Changing a nanobody against a gene transfer agent family protein, one residue at a time

The target was a gene transfer agent family protein from Alphaproteobacteria.

Target sequence: MQPEAPSHRQFFGDRERAFSLPPELIVELERITGAGIGGLCRRLFSGDFHHREIIETIRLGLIGGGENPEPAAALIAAYAANRPLAETYPLAVAILETAWFGQSQEQANG

Starting nanobody, numbered sequentially rather than by an antibody scheme: QVQLQESGGGLVQPGGSLRLSCAASGTIVSLTIMGWYRQAPGKERELVASIFESGRTFYAESVEGRFTISRDNVKNTLYLQMNSLKPEDTAMYYCRDQVHNSWGQGTQVTVSS

Folding the sequences together gives this model.
């Protein structure tokens, strides 16, 4: 019996959306970025990142949260790819934080 | 304009304790990712601890169990409680708003007998 993968919920673009990184999407994130998930998380938690790491974390988070790949790519193009890092970086951290620690009580209740 | 002001550094003996403070303006410490970093002579600046928007914390292995990052939302202030200090903790300590990439000017911590 497996619980649902932990999920972060946040307003993104035009509505509230779920972001989740189940194991198969963690592996895909590692493949795309060339970084192991442990090192990637530690770097992003410390403010050390490449732009692609932020973008792919958000995109794969959307897919794990229930978006199909084509709509997820469209959401990235519309609401993330050209936005200030002050908007996108905290979201990537929240997604990785949720994968690292599990879903917070605030997010689970809401 | 984000402004961060550290205080609380000083000279302390091994095994001692210090509490660093970082008063913030131009940002709300509970609505961003705040961090403490340090730089020892001849070394690169390194993360000591972060506190996320959620309130969860992350620590460097070298300080886990000895240091505690926290924040006071009423005073809009970030803290670093440092216990069981060792000579290798000697460094300039910096407060950072990680989202806006804003740094304080630092406060010196020196641990020597």
């Amino acid at each position: 019996m497996q619980p649902e993968a932990p999920s972060h919920r946040q307003f993104f673009g035009d509505r509230e959306r779920a972001f989740s990184l189940p194991p198969e999407l963690i592996v895909e994130l590692e493949r795309i970025t060339g970084a192991g998930i442990g090192g990637l998380c530690r770097r992003l938690f410390s403010g050390d990142f490449h732009h692609r790491e932020i973008i792919e974390t958000i995109r794969l988070g959307l897919i794990g949260g229930g978006e199909n790949p084509e709509p997820a790519a469209a959401l990235i193009a519309a609401y993330a790819a050209n936005r200030p890092l002050a908007e996108t970086y905290p979201l990537a951290v929240a997604i990785l934080e949720t994968a690292w620690f599990g879903q917070s009580q605030e997010q689970a209740n809401g | 304009q984000v402004q961060l002001q550290e205080s609380g550094g000083g000279l302390v003996q091994p095994g001692g304790s210090l509490r660093l403070s970082c008063a913030a303006s131009g940002t709300i410490v509970s609505l961003t990712i705040m961090g403490w970093y340090r730089q020892a002579p001849g070394k690169e600046r390194e993360l000591v601890a972060s506190i996320f928007e959620s309130g969860r914390t992350f620590y460097a292995e070298s300080v886990e169990g000895r240091f505690t990052i926290s924040r006071d939302n009423v005073k809009n202030t970030l803290y670093l409680q440092m216990n069981s200090l060792k000579p290798e903790d000697t460094a300039m300590y910096y407060c950072r708003d990680q989202v806006h990439n804003s740094w304080g000017q630092g406060t010196q911590v020196t641990v020597s007998s």

All structures and effects on binding described here were computed, and none was tested by experiment.

The first mutant carried S54M in the binder's CDR2 loop, where Ser54 had formed a hydrogen bond with target Glu97. It was predicted to bind far less tightly than the starting design, which was retained. No reliable binding arrangement emerged. Methionine has no hydroxyl to offer a carboxylate, so the likely cost was a lost hydrogen bond, along with added bulk beside a charged group.

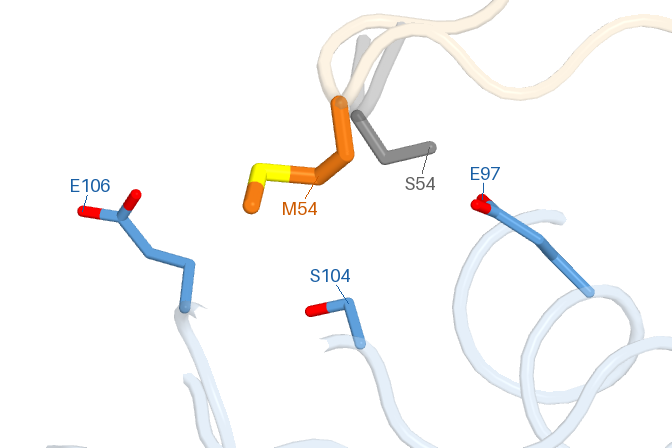
S54M is overlaid on the earlier design's pose, with the old side chain in gray, the new one in orange, and target Glu97, Ser104 and Glu106 in blue. These views use one predicted model apiece and draw its polar contacts as dashes; some don't hold up in repeat predictions, and the text doesn't count them.

F58Y added a hydroxyl to Phe58 in CDR2, whose ring had rested against target Arg42, Phe45 and Trp100. Compared with the starting design, the predicted result was much worse, and the substitution was dropped. The mutant could not be placed on the target with confidence. Polar groups are costly to bury without a partner, which may explain why this patch preferred a nonpolar ring.

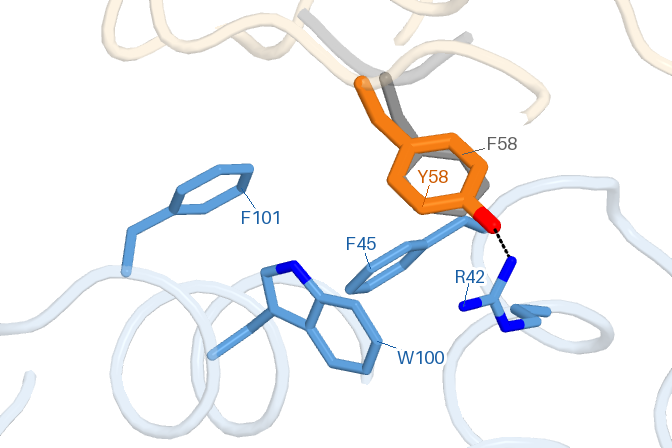
F58Y is shown with target Arg42, Phe45, Trp100 and Phe101.

I33V shortened Ile33 in CDR1, which had touched target Tyr89 and Val93. Carrying I33V, the modeled complex appeared far less stable than the starting one, so isoleucine stayed. The new contacts were uncertain, but valine is one carbon smaller and may have left a gap against the target helix.

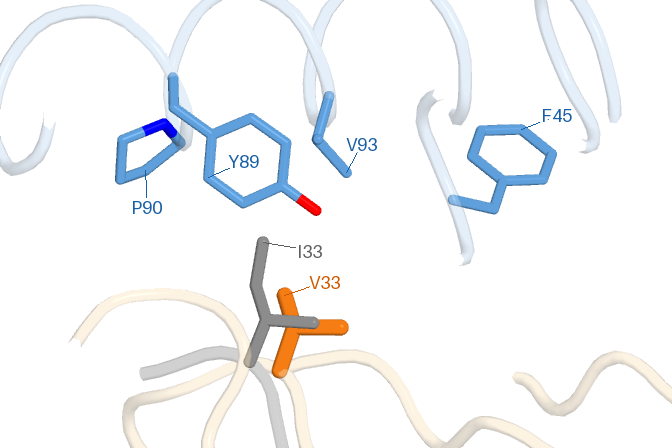
I33V is shown with target Phe45, Tyr89, Pro90 and Val93.

In CDR3, V99M replaced Val99, which had sat against target Ala86, Tyr89 and Pro90. Under V99M, predicted affinity fell sharply, and the starting design remained the best so far. There was no dependable structure to inspect. A long, flexible methionine was plausibly a poor match for a site that accommodated a short, branched side chain.

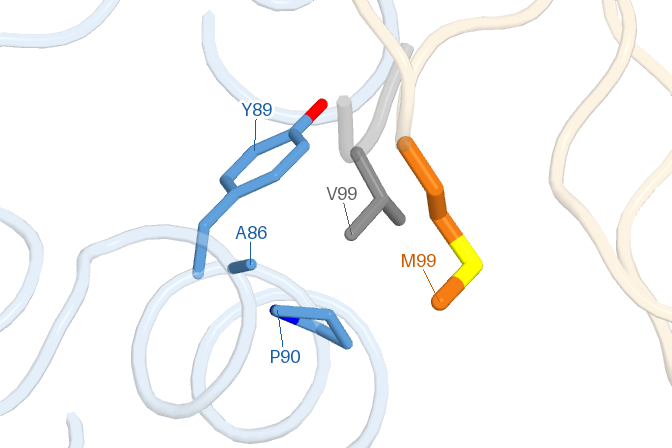
V99M is shown with target Ala86, Tyr89 and Pro90.

R56Q altered Arg56 in CDR2, which had lain along target Glu97 and Phe101 and hydrogen-bonded to the backbone of Gly102. In the prediction, R56Q appeared to impair binding severely, and it was not kept. How the mutant would sit was unclear. Glutamine can donate hydrogen bonds, but arginine's reach and its positive charge near Glu97 probably mattered too.

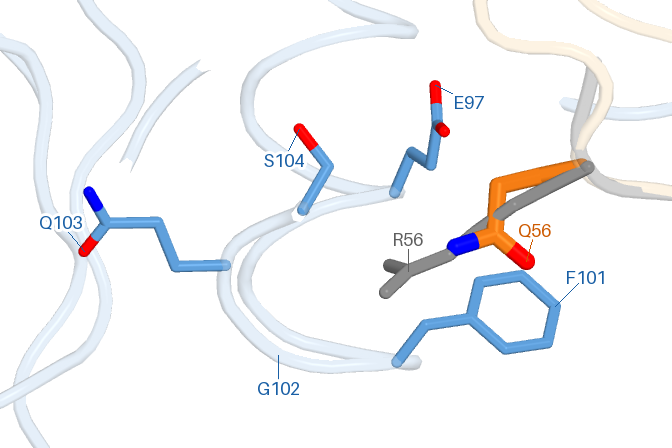
R56Q is overlaid on the earlier design's pose beside target Glu97, Phe101 and Gly102.

I33F put an aromatic ring in place of binder Ile33, the neighbor of target Tyr89 and Val93. If it were introduced, binding was expected to weaken greatly, so the starting design stood. No convincing complex was obtained. With both a smaller and a larger hydrophobic residue faring badly, the position seemed to depend on shape as well as hydrophobicity.

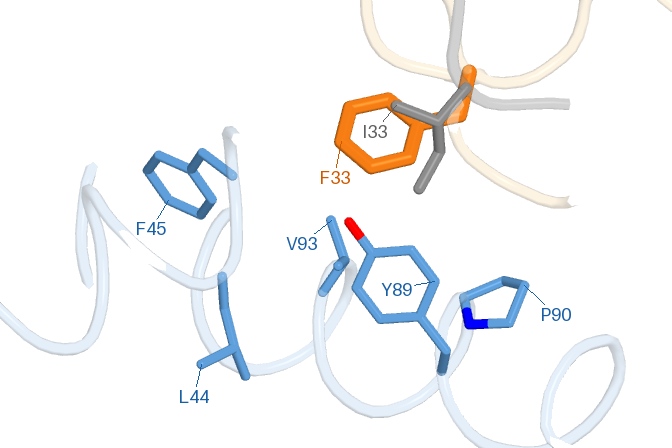
I33F is shown with target Leu44, Phe45, Tyr89, Pro90 and Val93.

T32S removed a methyl group from Thr32, a CDR1 residue with no consistent target contact. This mutant was predicted to bind more tightly than the starting design and became the best design so far. Ser32 made no lasting contact either, but the adjacent Ile33 now also reached target Pro90. The benefit may have been indirect, with the smaller residue letting the loop settle against the helix.

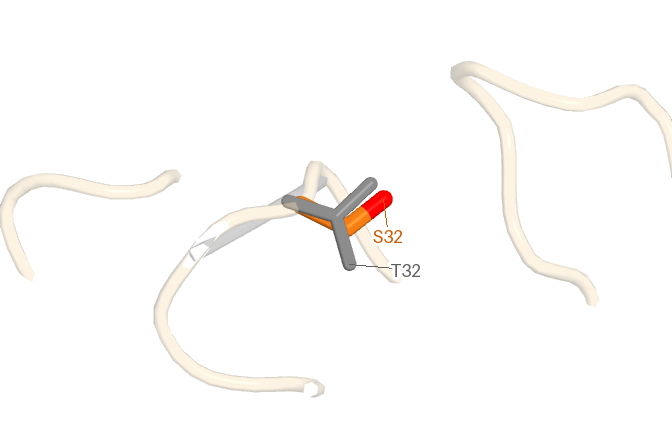
T32S is shown with no target residue near enough to be drawn.

On that background, R56N shortened binder Arg56, which now touched target Glu97, Phe101 and Ser104 and hydrogen-bonded to the backbones of Gly102 and Gln103. Against the best design so far, the computed outcome was far worse, and arginine was retained. The mutant's placement was unreliable. Asparagine, neutral and even shorter than glutamine, presumably could not span the same partners.

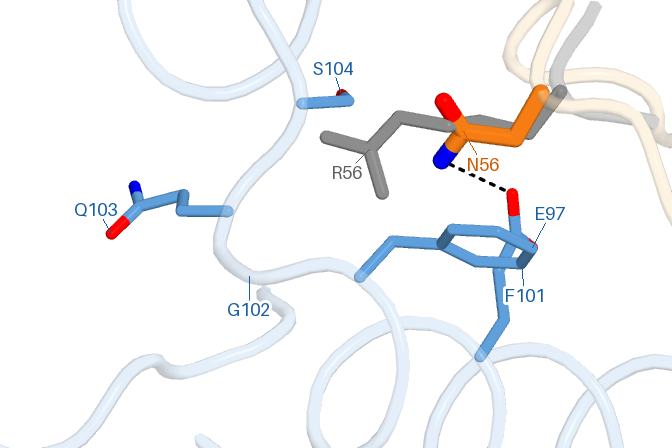
R56N is shown with target Glu97, Phe101, Gly102, Gln103 and Ser104.

F52S removed the ring of Phe52 in CDR2, which had nestled against target Phe45, Val93 and Glu97. With F52S, the modeled complex looked much less stable than the best design so far, and the substitution was discarded. No trustworthy contacts could be assigned, though a small polar serine would probably leave much of that surface uncovered.

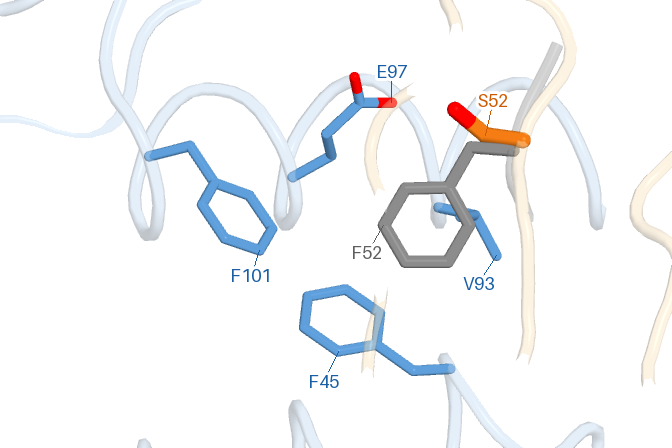
F52S is overlaid on the earlier design's pose beside target Phe45, Val93, Glu97 and Phe101.

F52W instead enlarged the same binder ring beside target Phe45, Val93 and Glu97. Under this substitution, computed affinity dropped steeply, leaving the T32S design in place. The binding geometry was again unresolved. Tryptophan may have been too bulky, and together with the serine result this suggested a space sized for phenylalanine.

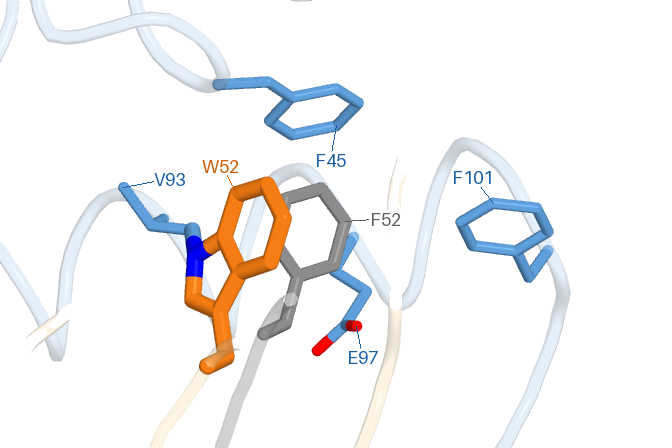
F52W is shown with target Phe45, Val93, Glu97 and Phe101.

R56Y placed an aromatic residue where binder Arg56 had met target Glu97 and the stretch from Phe101 to Ser104. It appeared to do great harm to predicted binding and was set aside. The mutant had no well-defined position on the target. Since glutamine, asparagine and tyrosine had all fallen short, arginine's combination of charge, length and hydrogen-bond donors was probably what suited this site.

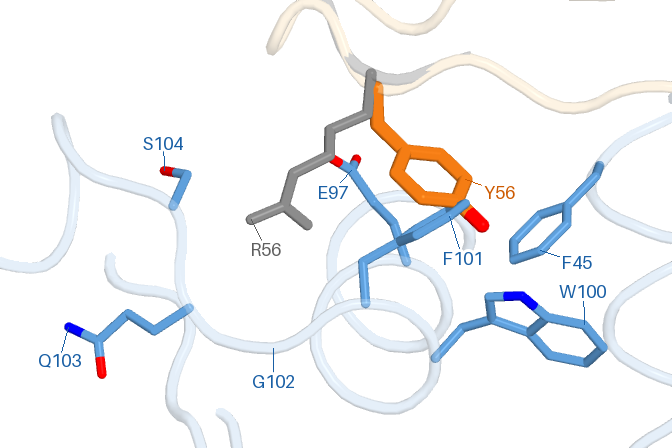
R56Y is overlaid on the earlier design's pose beside target Glu97, Trp100, Phe101 and Gly102.

Q98L changed Gln98 in CDR3, which had touched target Ser46 and hydrogen-bonded to Tyr89 and the backbone of Phe45. With leucine introduced, binding was expected to improve, and Q98L joined T32S in the best design so far. Leu98 gave up the hydrogen bonds and lay against target Ser46 and Tyr89, while binder Phe52 gained contact with target Phe101. An interface hydrogen bond must repay the cost of stripping water from its partners, so nonpolar contact with the tyrosine may have been the better bargain.

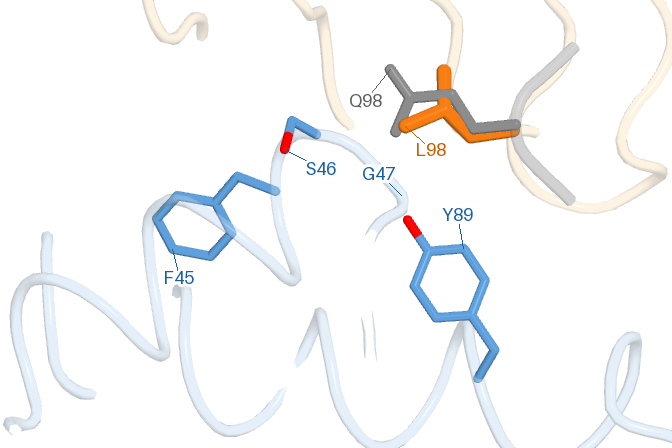
Q98L is shown with target Phe45, Ser46, Gly47 and Tyr89.

S50H replaced Ser50 in CDR2, which had hydrogen-bonded to the backbone of target Phe45. The mutant was predicted to bind far less tightly than the best design so far and was not carried forward. His50 kept that bond and added packing against Phe45, but binder Ile33 lost touch with target Tyr89 and Val93. The larger side chain may have propped the surfaces apart, gaining a local contact at the expense of others.

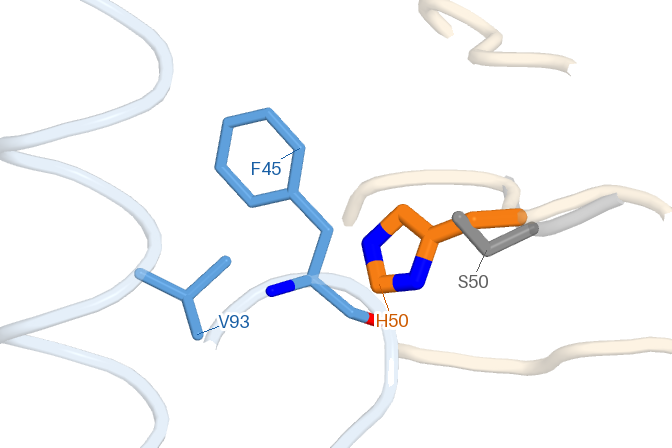
S50H is shown with target Phe45 and Val93.

V99T exchanged a methyl for a hydroxyl on binder Val99, which at this stage touched target Ala86 and Pro90. Relative to the best design so far, the prediction was better, and V99T was kept alongside T32S and Q98L. Thr99 had the same partners, while binder Phe58 lost its contact with target Trp100, so the contacts did not explain the gain. Unlike methionine, threonine preserves valine's compact branched shape, which probably allowed it to fit.

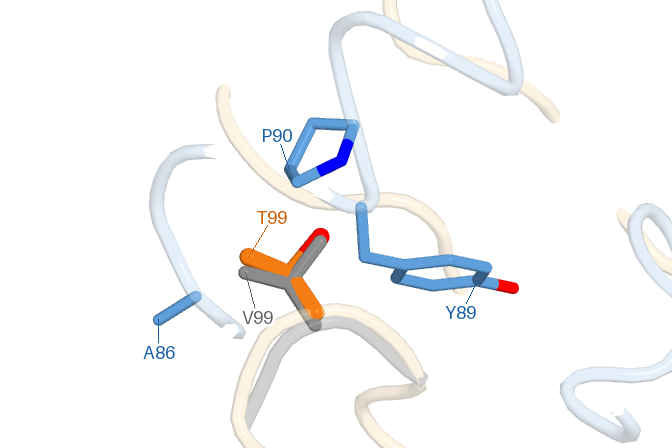
V99T is shown with target Ala86, Tyr89 and Pro90.

T57L changed Thr57 in CDR2, which had only grazed target Phe101. Carrying T57L, the modeled complex appeared far less stable than the best design so far, so threonine stayed. Leu57 was just as marginal a contact. Binder Arg56 gained a hydrogen bond to the backbone of target Gln103, and binder Phe58 regained target Trp100. However, Arg56 lost a salt bridge with target Glu97, and binder Ser50 lost its bond to the backbone of target Phe45. The loop may have shifted, trading valuable interactions for lesser ones.

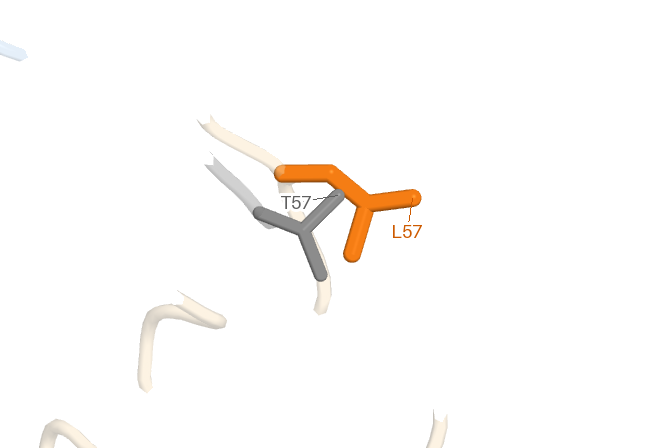
T57L is shown with no target residue near enough to be drawn.

F58H put a smaller, more polar ring in place of binder Phe58, then in contact with target Arg42 and Phe45. Under F58H, predicted affinity moved far downward, and the best design so far was unchanged. The mutant's contacts could not be established. As with tyrosine, a ring bearing polar atoms seemed ill suited to this patch.

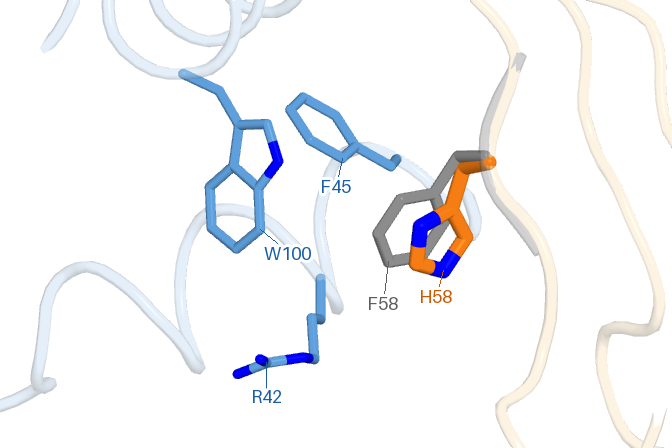
F58H is overlaid on the earlier design's pose beside target Arg42, Phe45 and Trp100.

The best design overall combined T32S, Q98L and V99T. It was predicted to bind far better than the starting nanobody, and its interface was modeled with confidence.

Final sequence: QVQLQESGGGLVQPGGSLRLSCAASGTIVSLSIMGWYRQAPGKERELVASIFESGRTFYAESVEGRFTISRDNVKNTLYLQMNSLKPEDTAMYYCRDLTHNSWGQGTQVTVSS

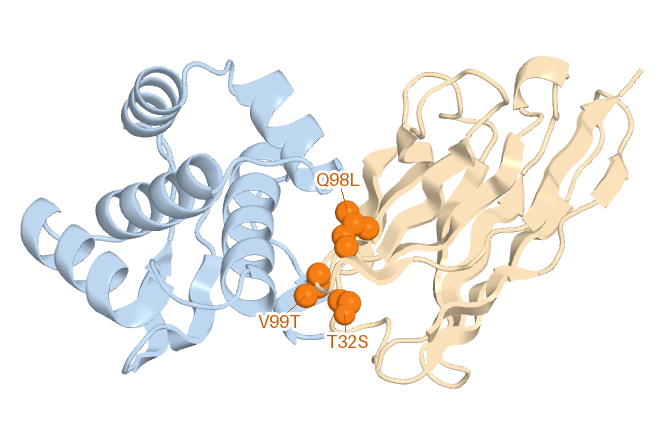
The whole final complex is shown with the target in pale blue, the binder in pale orange, and the side chains changed by T32S, Q98L and V99T as orange spheres.

For this target, the predictions favored closely fitted nonpolar side chains against its helices. Binder Ile33 covered target Tyr89, Pro90 and Val93, binder Phe52 met target Phe45, Val93, Glu97 and Phe101, and binder Phe58 lay against target Arg42 and Phe45. In CDR3 they favored leucine at 98 against target Ser46 and Tyr89, and a compact threonine at 99 against target Ala86 and Pro90. Just off the interface, serine was preferred at binder position 32.

They also favored particular polar anchors on the binder: a small serine at 50 for the backbone of target Phe45, another at 54 for target Glu97, and arginine at 56 to pair with Glu97 and reach the backbone of target Gly102. Binder Tyr37 and Arg96 hydrogen-bonded to the backbone of target Ser46, which binder Leu47 also touched, but these positions were never varied. Among the substitutions tried, the predictions argued against resizing binder residues 33 or 52, making the ring at 58 more polar, removing the arginine at 56, and placing bulkier side chains at 50, 54, 57 or 99.